Our target is an LprI family lysozyme inhibitor from Acinetobacter baumannii, possibly just one domain of it: MPNQTALNNCSSNALNSANQKINTVYANYMKELSPTEKLQLKEAQRAWIQYKEKDCQFQSSPVLKGSLYPFVHNACLVEKTETRIKELQDMQECRSGNEPGCL

We start from this 75-residue minibinder: FLDWIIDEIRKNYNADEIRDFIIYLLQNANDLQKEIKERAGKGDPSKPPPSKKILKFLLRLAAKLEELLEEKKKQ

Modelled complex:
């Protein structure tokens, strides 16, 4: 019992930290965008939020009825969130570097 | 992610608790492995197929916790 609660707590803390980071990265990138680009990124982020929730529910389904489900689900969310953070950071860096492939 | 979990466990749990985590993880990995083998000869549409990705994840975490346990023994 303590073992499962401890793993769930550790994974929840990791997810909270990843969520704080993506919120900061997103807010910082938004500051550099025009009003039209802000709307487009906002809609893309909303779609990504729905995608991560649904996909992690699907990927965690083998342990859905087990005591590990919260831990496995949180691990999936952290992985997707870290991937999205890198995507947002790469997009911002590309724009700042004024590279030809960037808008 | 695993580095995050290991760092949190290092900070908050002692060697006995880490040993219990390892036992818990290995028990769950063993149960999942049995389901993978049973599914090869048994189609149960009410159960989702066991995921080898989750099995690898559990075994990787257990291995990293074993490394952490050895660090704690040296202290």
């Amino acid at each position: 019992m303590p073992n499962q609660t401890a793993l769930n707590n550790c994974s929840s803390n990791a997810l909270n930290s990843a969520n704080q980071k993506i919120n900061t990265v997103y807010a910082n990138y938004m500051k550099e965008l025009s009003p039209t680009e802000k709307l487009q990124l906002k809609e893309a982020q909303r779609a990504w939020i729905q995608y991560k929730e649904k996909d992690c529910q699907f990927q965690s389904s083998p342990v859905l009825k087990g005591s590990l489900y919260p831990f496995v689900h949180n691990a999936c969310l952290v992985e997707k969130t870290e991937t999205r953070i890198k995507e947002l950071q790469d997009m911002q860096e590309c724009r700042s570097g004024n590279e030809p492939g960037c808008l | 992610f695993l580095d995050w979990i290991i760092d949190e466990i290092r900070k908050n749990y002692n060697a006995d608790e880490i040993r219990d985590f390892i036992i818990y993880l290995l028990q769950n990995a063993n149960d999942l492995q049995k389901e993978i083998k049973e599914r090869a000869g048994k189609g149960d549409p009410s159960k989702p197929p066991p995921s080898k990705k989750i099995l690898k994840f559990l075994l990787r975490l257990a291995a990293k916790l074993e490394e952490l346990l050895e660090e704690k023994k040296k202290q």

Let's see how it sits. The binder's Phe1, Trp4 and Ile5 lie against two target helices, around Ala14 and Phe71. Its second helix brings Phe21 and Tyr24 to the target's N-terminal end, and its third runs across the target's Pro62, Leu68 and Phe71.

All structures and outcomes here come from computed predictions of the interface, with no affinity measured. Each round mutates the best binder so far, which we'll call the working design.

## Round 1: position 9

We begin with isoleucine 9 to tyrosine, in the first helix, where Ile9 grazes the target's Leu7 and Cys10. The design ranks worse. No reliable pose emerges, so we can only suspect that the ring is too bulky.

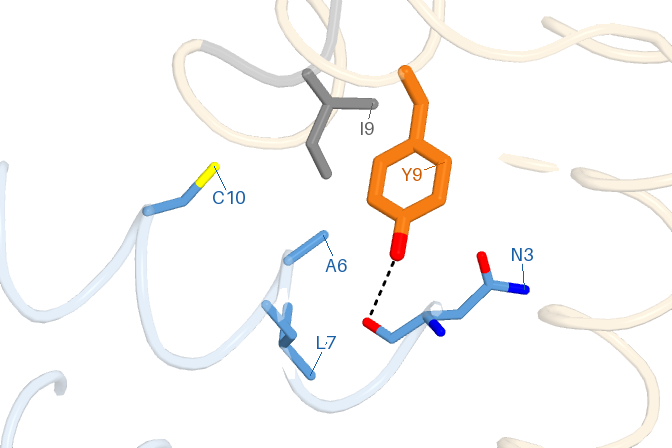
Isoleucine 9 (gray) to tyrosine (orange), with target Asn3, Ala6, Leu7 and Cys10 in blue. Here and below, any dashes link polar atoms that lie close in one sampled model; the discussion ignores those that don't recur across predictions.

## Round 2: position 5

Isoleucine 5 to glycine removes a side chain resting on the target's Cys10 and Phe71. The ranking hardly moves. Gly5 only brushes Cys10, but binder Ile9 settles against that cysteine and binder Glu8 hydrogen-bonds to target Asn13, perhaps compensating.

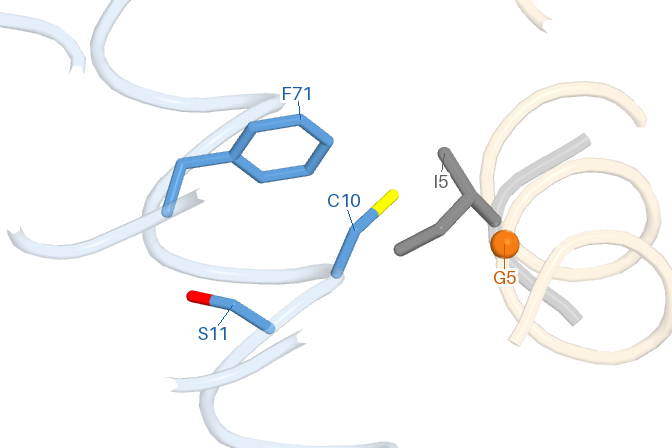
Isoleucine 5 to glycine, near target Cys10 and Phe71.

## Round 3: positions 1 and 25

Next come phenylalanine 1 to tyrosine and leucine 25 to alanine. Phe1 nestles among target Ser11, Ala14, Phe71, Ala75 and Val78, while Leu25 skims target Leu7. This is a predicted loss, with no dependable pose. A hydroxyl may suit that largely nonpolar pocket poorly, or alanine may loosen the binder's core.

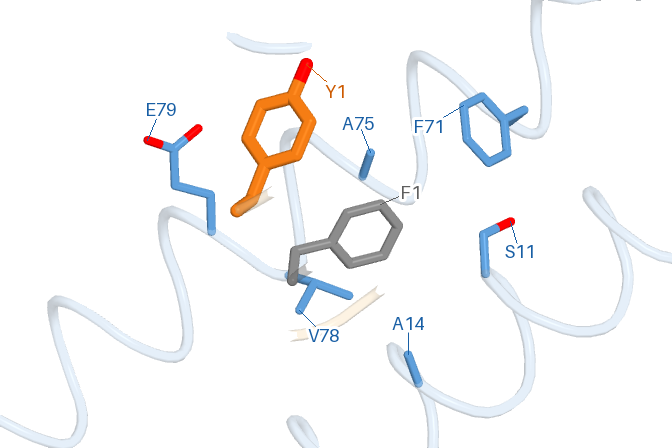
Phenylalanine 1 to tyrosine, among target Ala14, Phe71, Ala75 and Val78.

## Round 4: position 6

Isoleucine 6 to valine shortens a first-helix residue with no lasting target contact. The result is level. Valine makes no steady contact either.

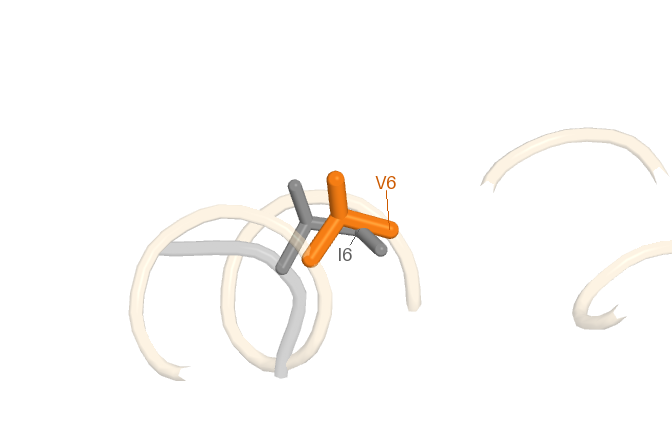
Isoleucine 6 to valine, with no target residue nearby.

## Round 5: positions 8 and 24

Now take glutamate 8 to serine with tyrosine 24 to alanine. Glu8 grazes target Cys10; Tyr24 covers target Asn3, Gln4, Leu7 and Leu68 and hydrogen-bonds to Ser67. The pair ranks about the same.

Ser8 still grazes Cys10, Ala24 barely reaches Gln4, and binder Leu58 leaves Leu68. New packing by binder Asp20 on Asn3 and binder Phe21 on Leu7 may offset this.

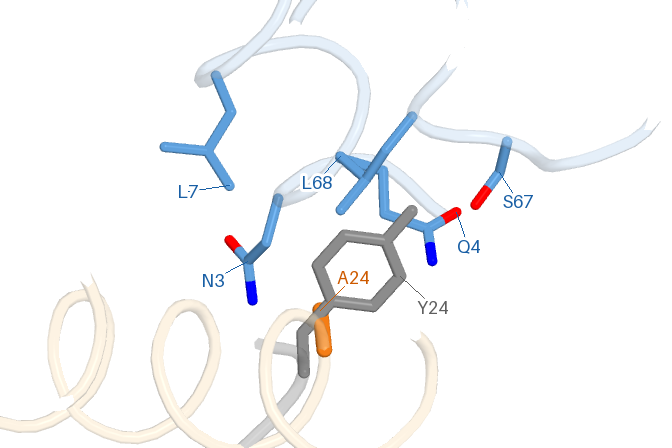
Tyrosine 24 to alanine, beside target Gln4, Leu7, Ser67 and Leu68.

## Round 6: position 20

What about aspartate 20 to alanine? This second-helix residue makes a backbone hydrogen bond to target Asn3. We get essentially a tie. The bond survives, as it needs no particular side chain.

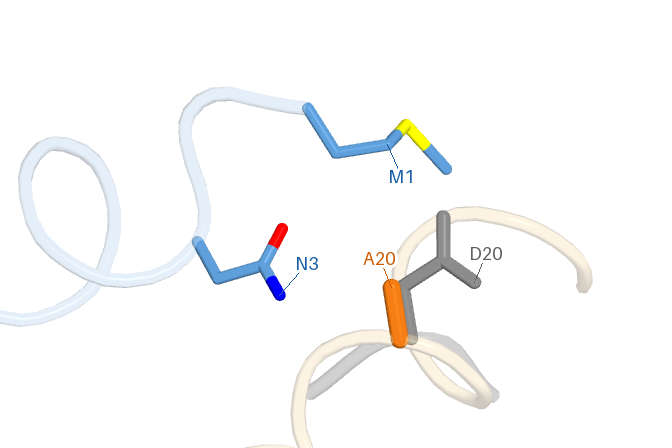
Aspartate 20 to alanine, near target Met1 and Asn3.

## Round 7: positions 1 and 20

Phenylalanine 1 to glutamine takes the ring from its pocket, and aspartate 20 to tyrosine changes the residue bonded to target Asn3. The ranking holds steady.

Gln1 disengages, but binder Trp4 picks up target Ala75 and Val78, possibly standing in for the ring. Tyr20 leans on Asn3, while binder Phe21 trades Asn3 for target Leu7.

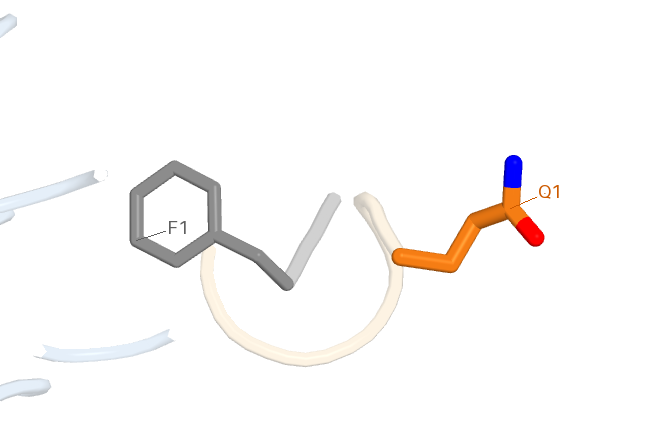
Phenylalanine 1 to glutamine, with the old binder overlaid on the new pose.

## Round 8: positions 20 and 50

Aspartate 20 to glycine comes with proline 50 to lysine. Asp20 has its backbone bond, and Pro50, in the third helix, just reaches target Pro62. This is a predicted gain, and both mutations enter the working design.

Gly20 keeps the bond. Lys50 lies along target Phe58, Gln59 and Pro62, hydrogen-bonding to Ser61 and the Phe58 backbone. Its long chain and polar tip plausibly explain the gain, though neither mutation is tested alone.

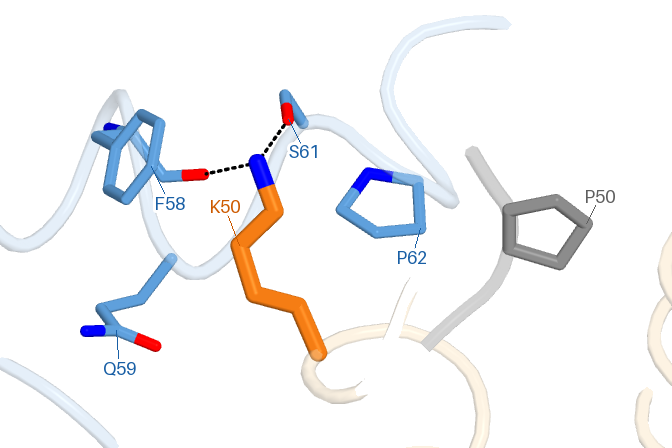
Proline 50 to lysine by target Phe58, Gln59, Ser61 and Pro62, with the old binder overlaid on the new pose.

## Round 9: positions 5 and 57

Here we have isoleucine 5 to valine and phenylalanine 57 to leucine. Ile5 currently touches target Cys10, and Phe57 touches target Phe71 and Ala75. The design ranks better, so both carry forward.

Val5 and Leu57 each meet Phe71. Binder Glu8 hydrogen-bonds to target Asn13, and binder Lys53 forms a salt bridge with target Glu79. Smaller hydrophobic residues may let the helices seat more comfortably.

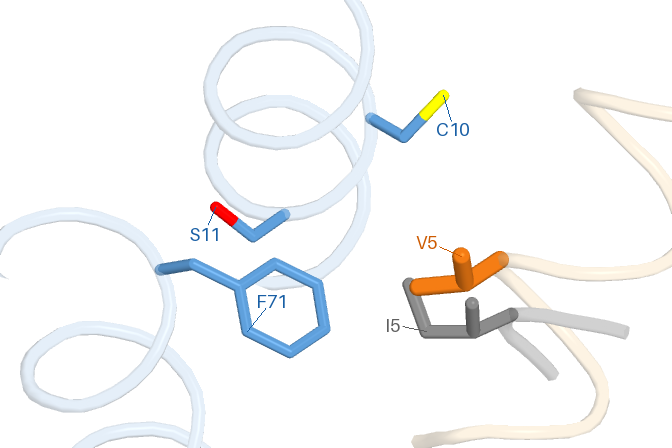
Isoleucine 5 to valine, beside target Cys10 and Phe71.

## Round 10: positions 8 and 21

Consider glutamate 8 to methionine with phenylalanine 21 to methionine. Glu8 contacts target Cys10 and Asn13; Phe21 rests on target Asn3, Ala6 and Leu7. The outcome is neutral.

Met8 packs against both partners without the hydrogen bond, and Met21 only skims its patch. A new bond from binder Trp4 to Asn13 may compensate.

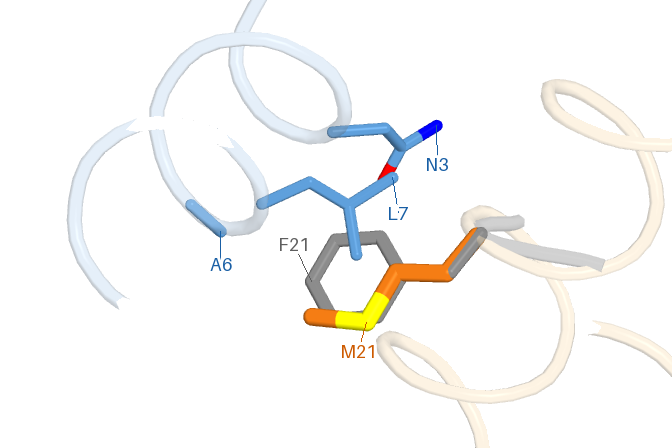
Phenylalanine 21 to methionine, facing target Asn3, Ala6 and Leu7.

## Round 11: positions 21 and 24

Phenylalanine 21 to tyrosine and tyrosine 24 to isoleucine alter both rings lying over target Asn3 and Leu7. Together they are predicted to diminish binding.

Tyr21 contacts target Pro2, Ala6 and Leu7, while Ile24 retains only Asn3. Since alanine at 24 is tolerated in round 5, lost contacts alone may not explain this.

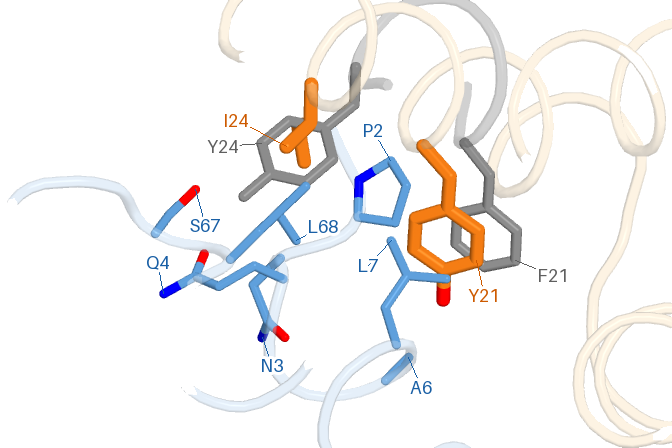
Phenylalanine 21 to tyrosine and tyrosine 24 to isoleucine, near target Asn3, Leu7 and Ser67.

## Round 12: positions 8 and 32

Glutamate 8 to tyrosine accompanies leucine 32 to tyrosine. Glu8 touches target Cys10 and bonds to Asn13, while Leu32, in the second helix, has no steady partner. This ranks far worse.

Tyr8 keeps only Cys10, and Tyr32 reaches target Pro62 and Val63. Binder Lys50 loses target Ser61 and Pro62, and binder Val5 loses target Phe71. Added bulk may be displacing the binder.

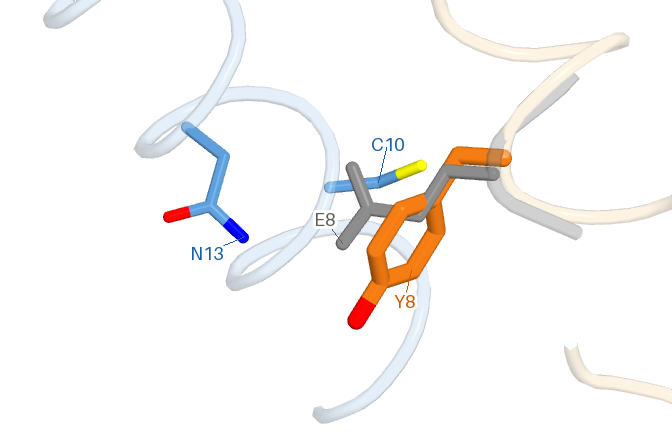
Glutamate 8 to tyrosine, beside target Cys10 and Asn13.

## Round 13: position 24

Tyrosine 24 to tryptophan enlarges the ring spanning the target's first helix and its Ser67 and Leu68. We see a predicted loss. Trp24 has the same neighbours but no hydrogen bond to Ser67, and binder Leu25 loses target Leu7, suggesting an awkward fit.

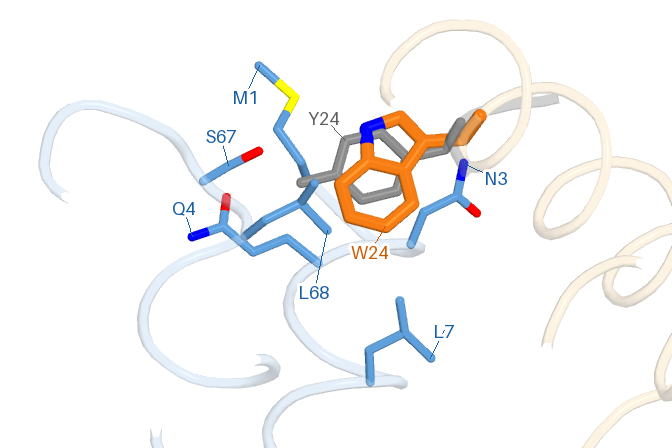
Tyrosine 24 to tryptophan, among target Leu7, Ser67 and Leu68.

## Round 14: position 4

Tryptophan 4 to phenylalanine shrinks the ring lying on target Asn13, Ala14 and Ser17. It is predicted to boost binding and joins the working design. Phe4 touches the same residues, so the contacts don't tell us why.

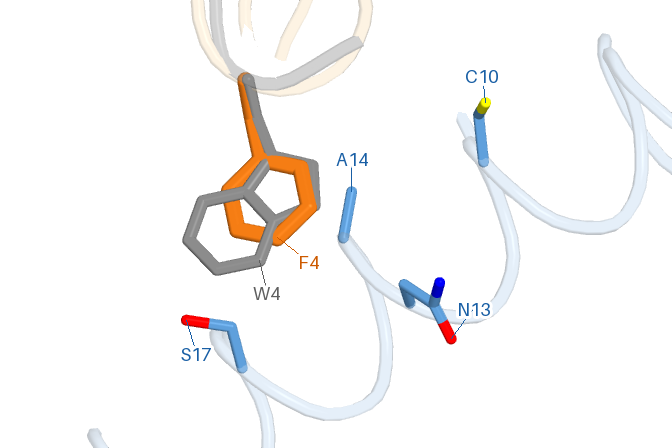
Tryptophan 4 to phenylalanine, against target Asn13, Ala14 and Ser17.

## Round 15: position 42

Lysine 42 to alanine removes a second-helix charge with no stable target contact. The ranking stays about level. Ala42 likewise sits outside the interface.

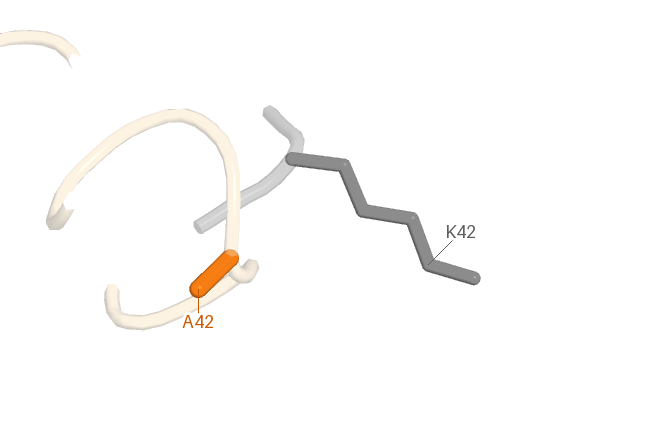
Lysine 42 to alanine, with no target residue in range.

## Round 16: position 28

Asparagine 28 to glutamine lengthens an amide side chain touching target Leu68. It makes little difference. Gln28 keeps that contact, apparently gaining nothing from the extra reach.

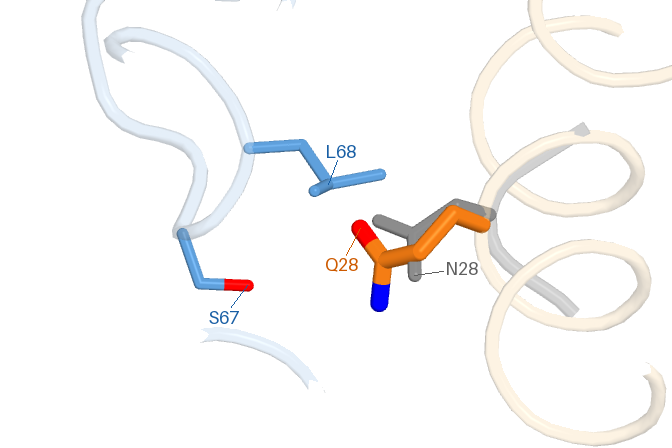
Asparagine 28 to glutamine, near target Ser67 and Leu68.

## Round 17: positions 27 and 64

Glutamine 27 to glycine and lysine 64 to methionine change residues that don't consistently meet the target. The result is comparable to the working design. Neither replacement finds a partner.

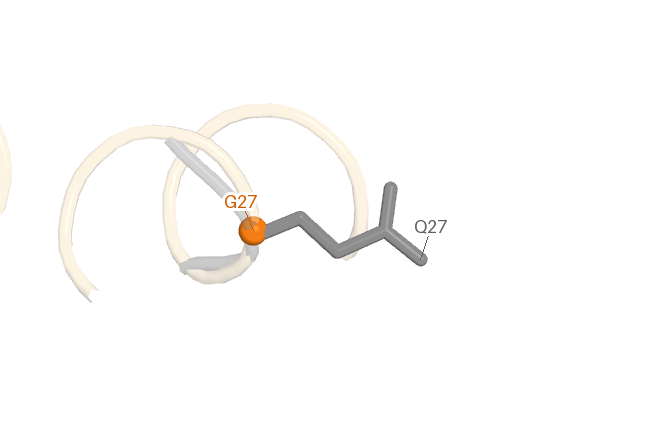
Glutamine 27 to glycine, with no target residue close by.

## Round 18: position 12

Asparagine 12 to lysine adds charge at a first-helix position without a regular target contact. The design roughly ties. Lys12 brushes target Asn13 and binder Glu8 packs against it, seemingly too little to matter.

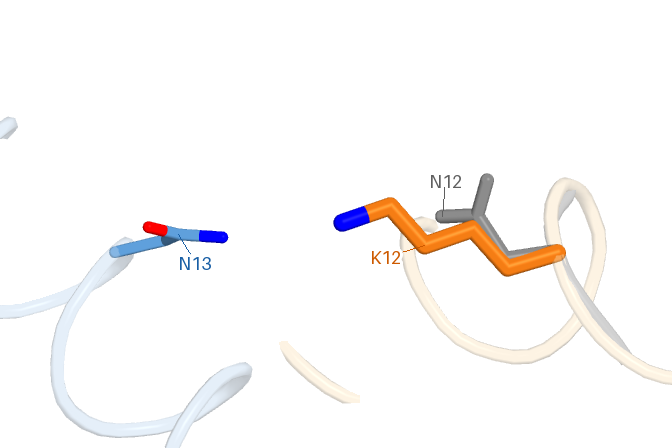
Asparagine 12 to lysine, near target Asn13.

## Round 19: position 58

Leucine 58 to tyrosine changes a third-helix residue resting on target Leu68. It ranks better and is kept. Tyr58 spans target Leu68 and Val72, and binder Leu57 also reaches Val72. The ring probably covers this hydrophobic patch more fully.

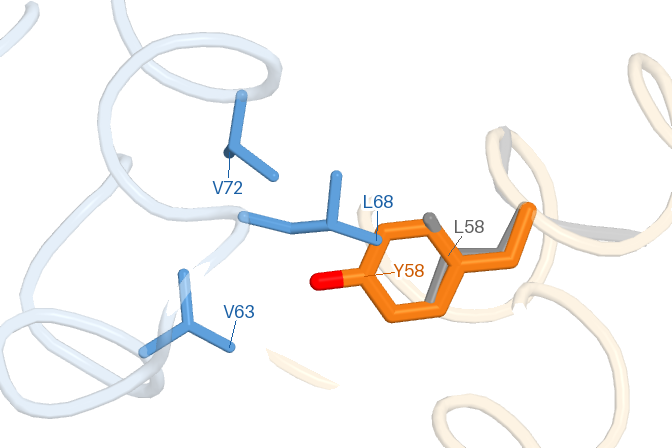
Leucine 58 to tyrosine, beside target Val63, Leu68 and Val72.

## What this target wants

That gives us the best design overall: FLDFVIDEIRKNYNADEIRGFIIYLLQNANDLQKEIKERAGKGDPSKPPKSKKILKLYLRLAAKLEELLEEKKKQ

It carries Phe4, Val5, Gly20, Lys50, Leu57 and Tyr58, ranks far better than the start, and has a confidently predicted interface.

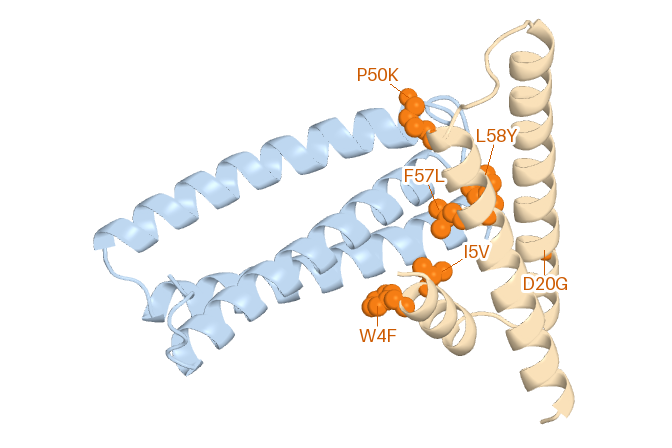
The final complex, with the target pale blue, the binder pale orange and mutated side chains as orange spheres.

So what do the predictions favor? At the centre, they favor hydrophobic cover for the target's Leu68, Phe71 and Val72, supplied by binder Phe1, Val5, Ile54, Leu57, Tyr58 and Leu61. Size matters locally. Single mutations support phenylalanine over tryptophan at 4 and tyrosine over leucine at 58, while the smaller residues at 5 and 57 are supported only as a pair.

Around that centre, they favor polar side chains with reach: binder Glu8 to target Asn13, binder Lys53 to target Glu79, and binder Lys50, which arrives with Gly20, to target Ser61 and Phe58. The binder's Phe21 and Tyr24 cover the target's N-terminal end, although they, like Phe1, can be replaced in some pairings without a predicted cost.

The predictions disfavor tyrosine at 9, tryptophan at 24, Tyr1 with Ala25, Tyr21 with Ile24, and especially tyrosines at both 8 and 32. Mutations that stay clear of the interface leave the ranking about where it is.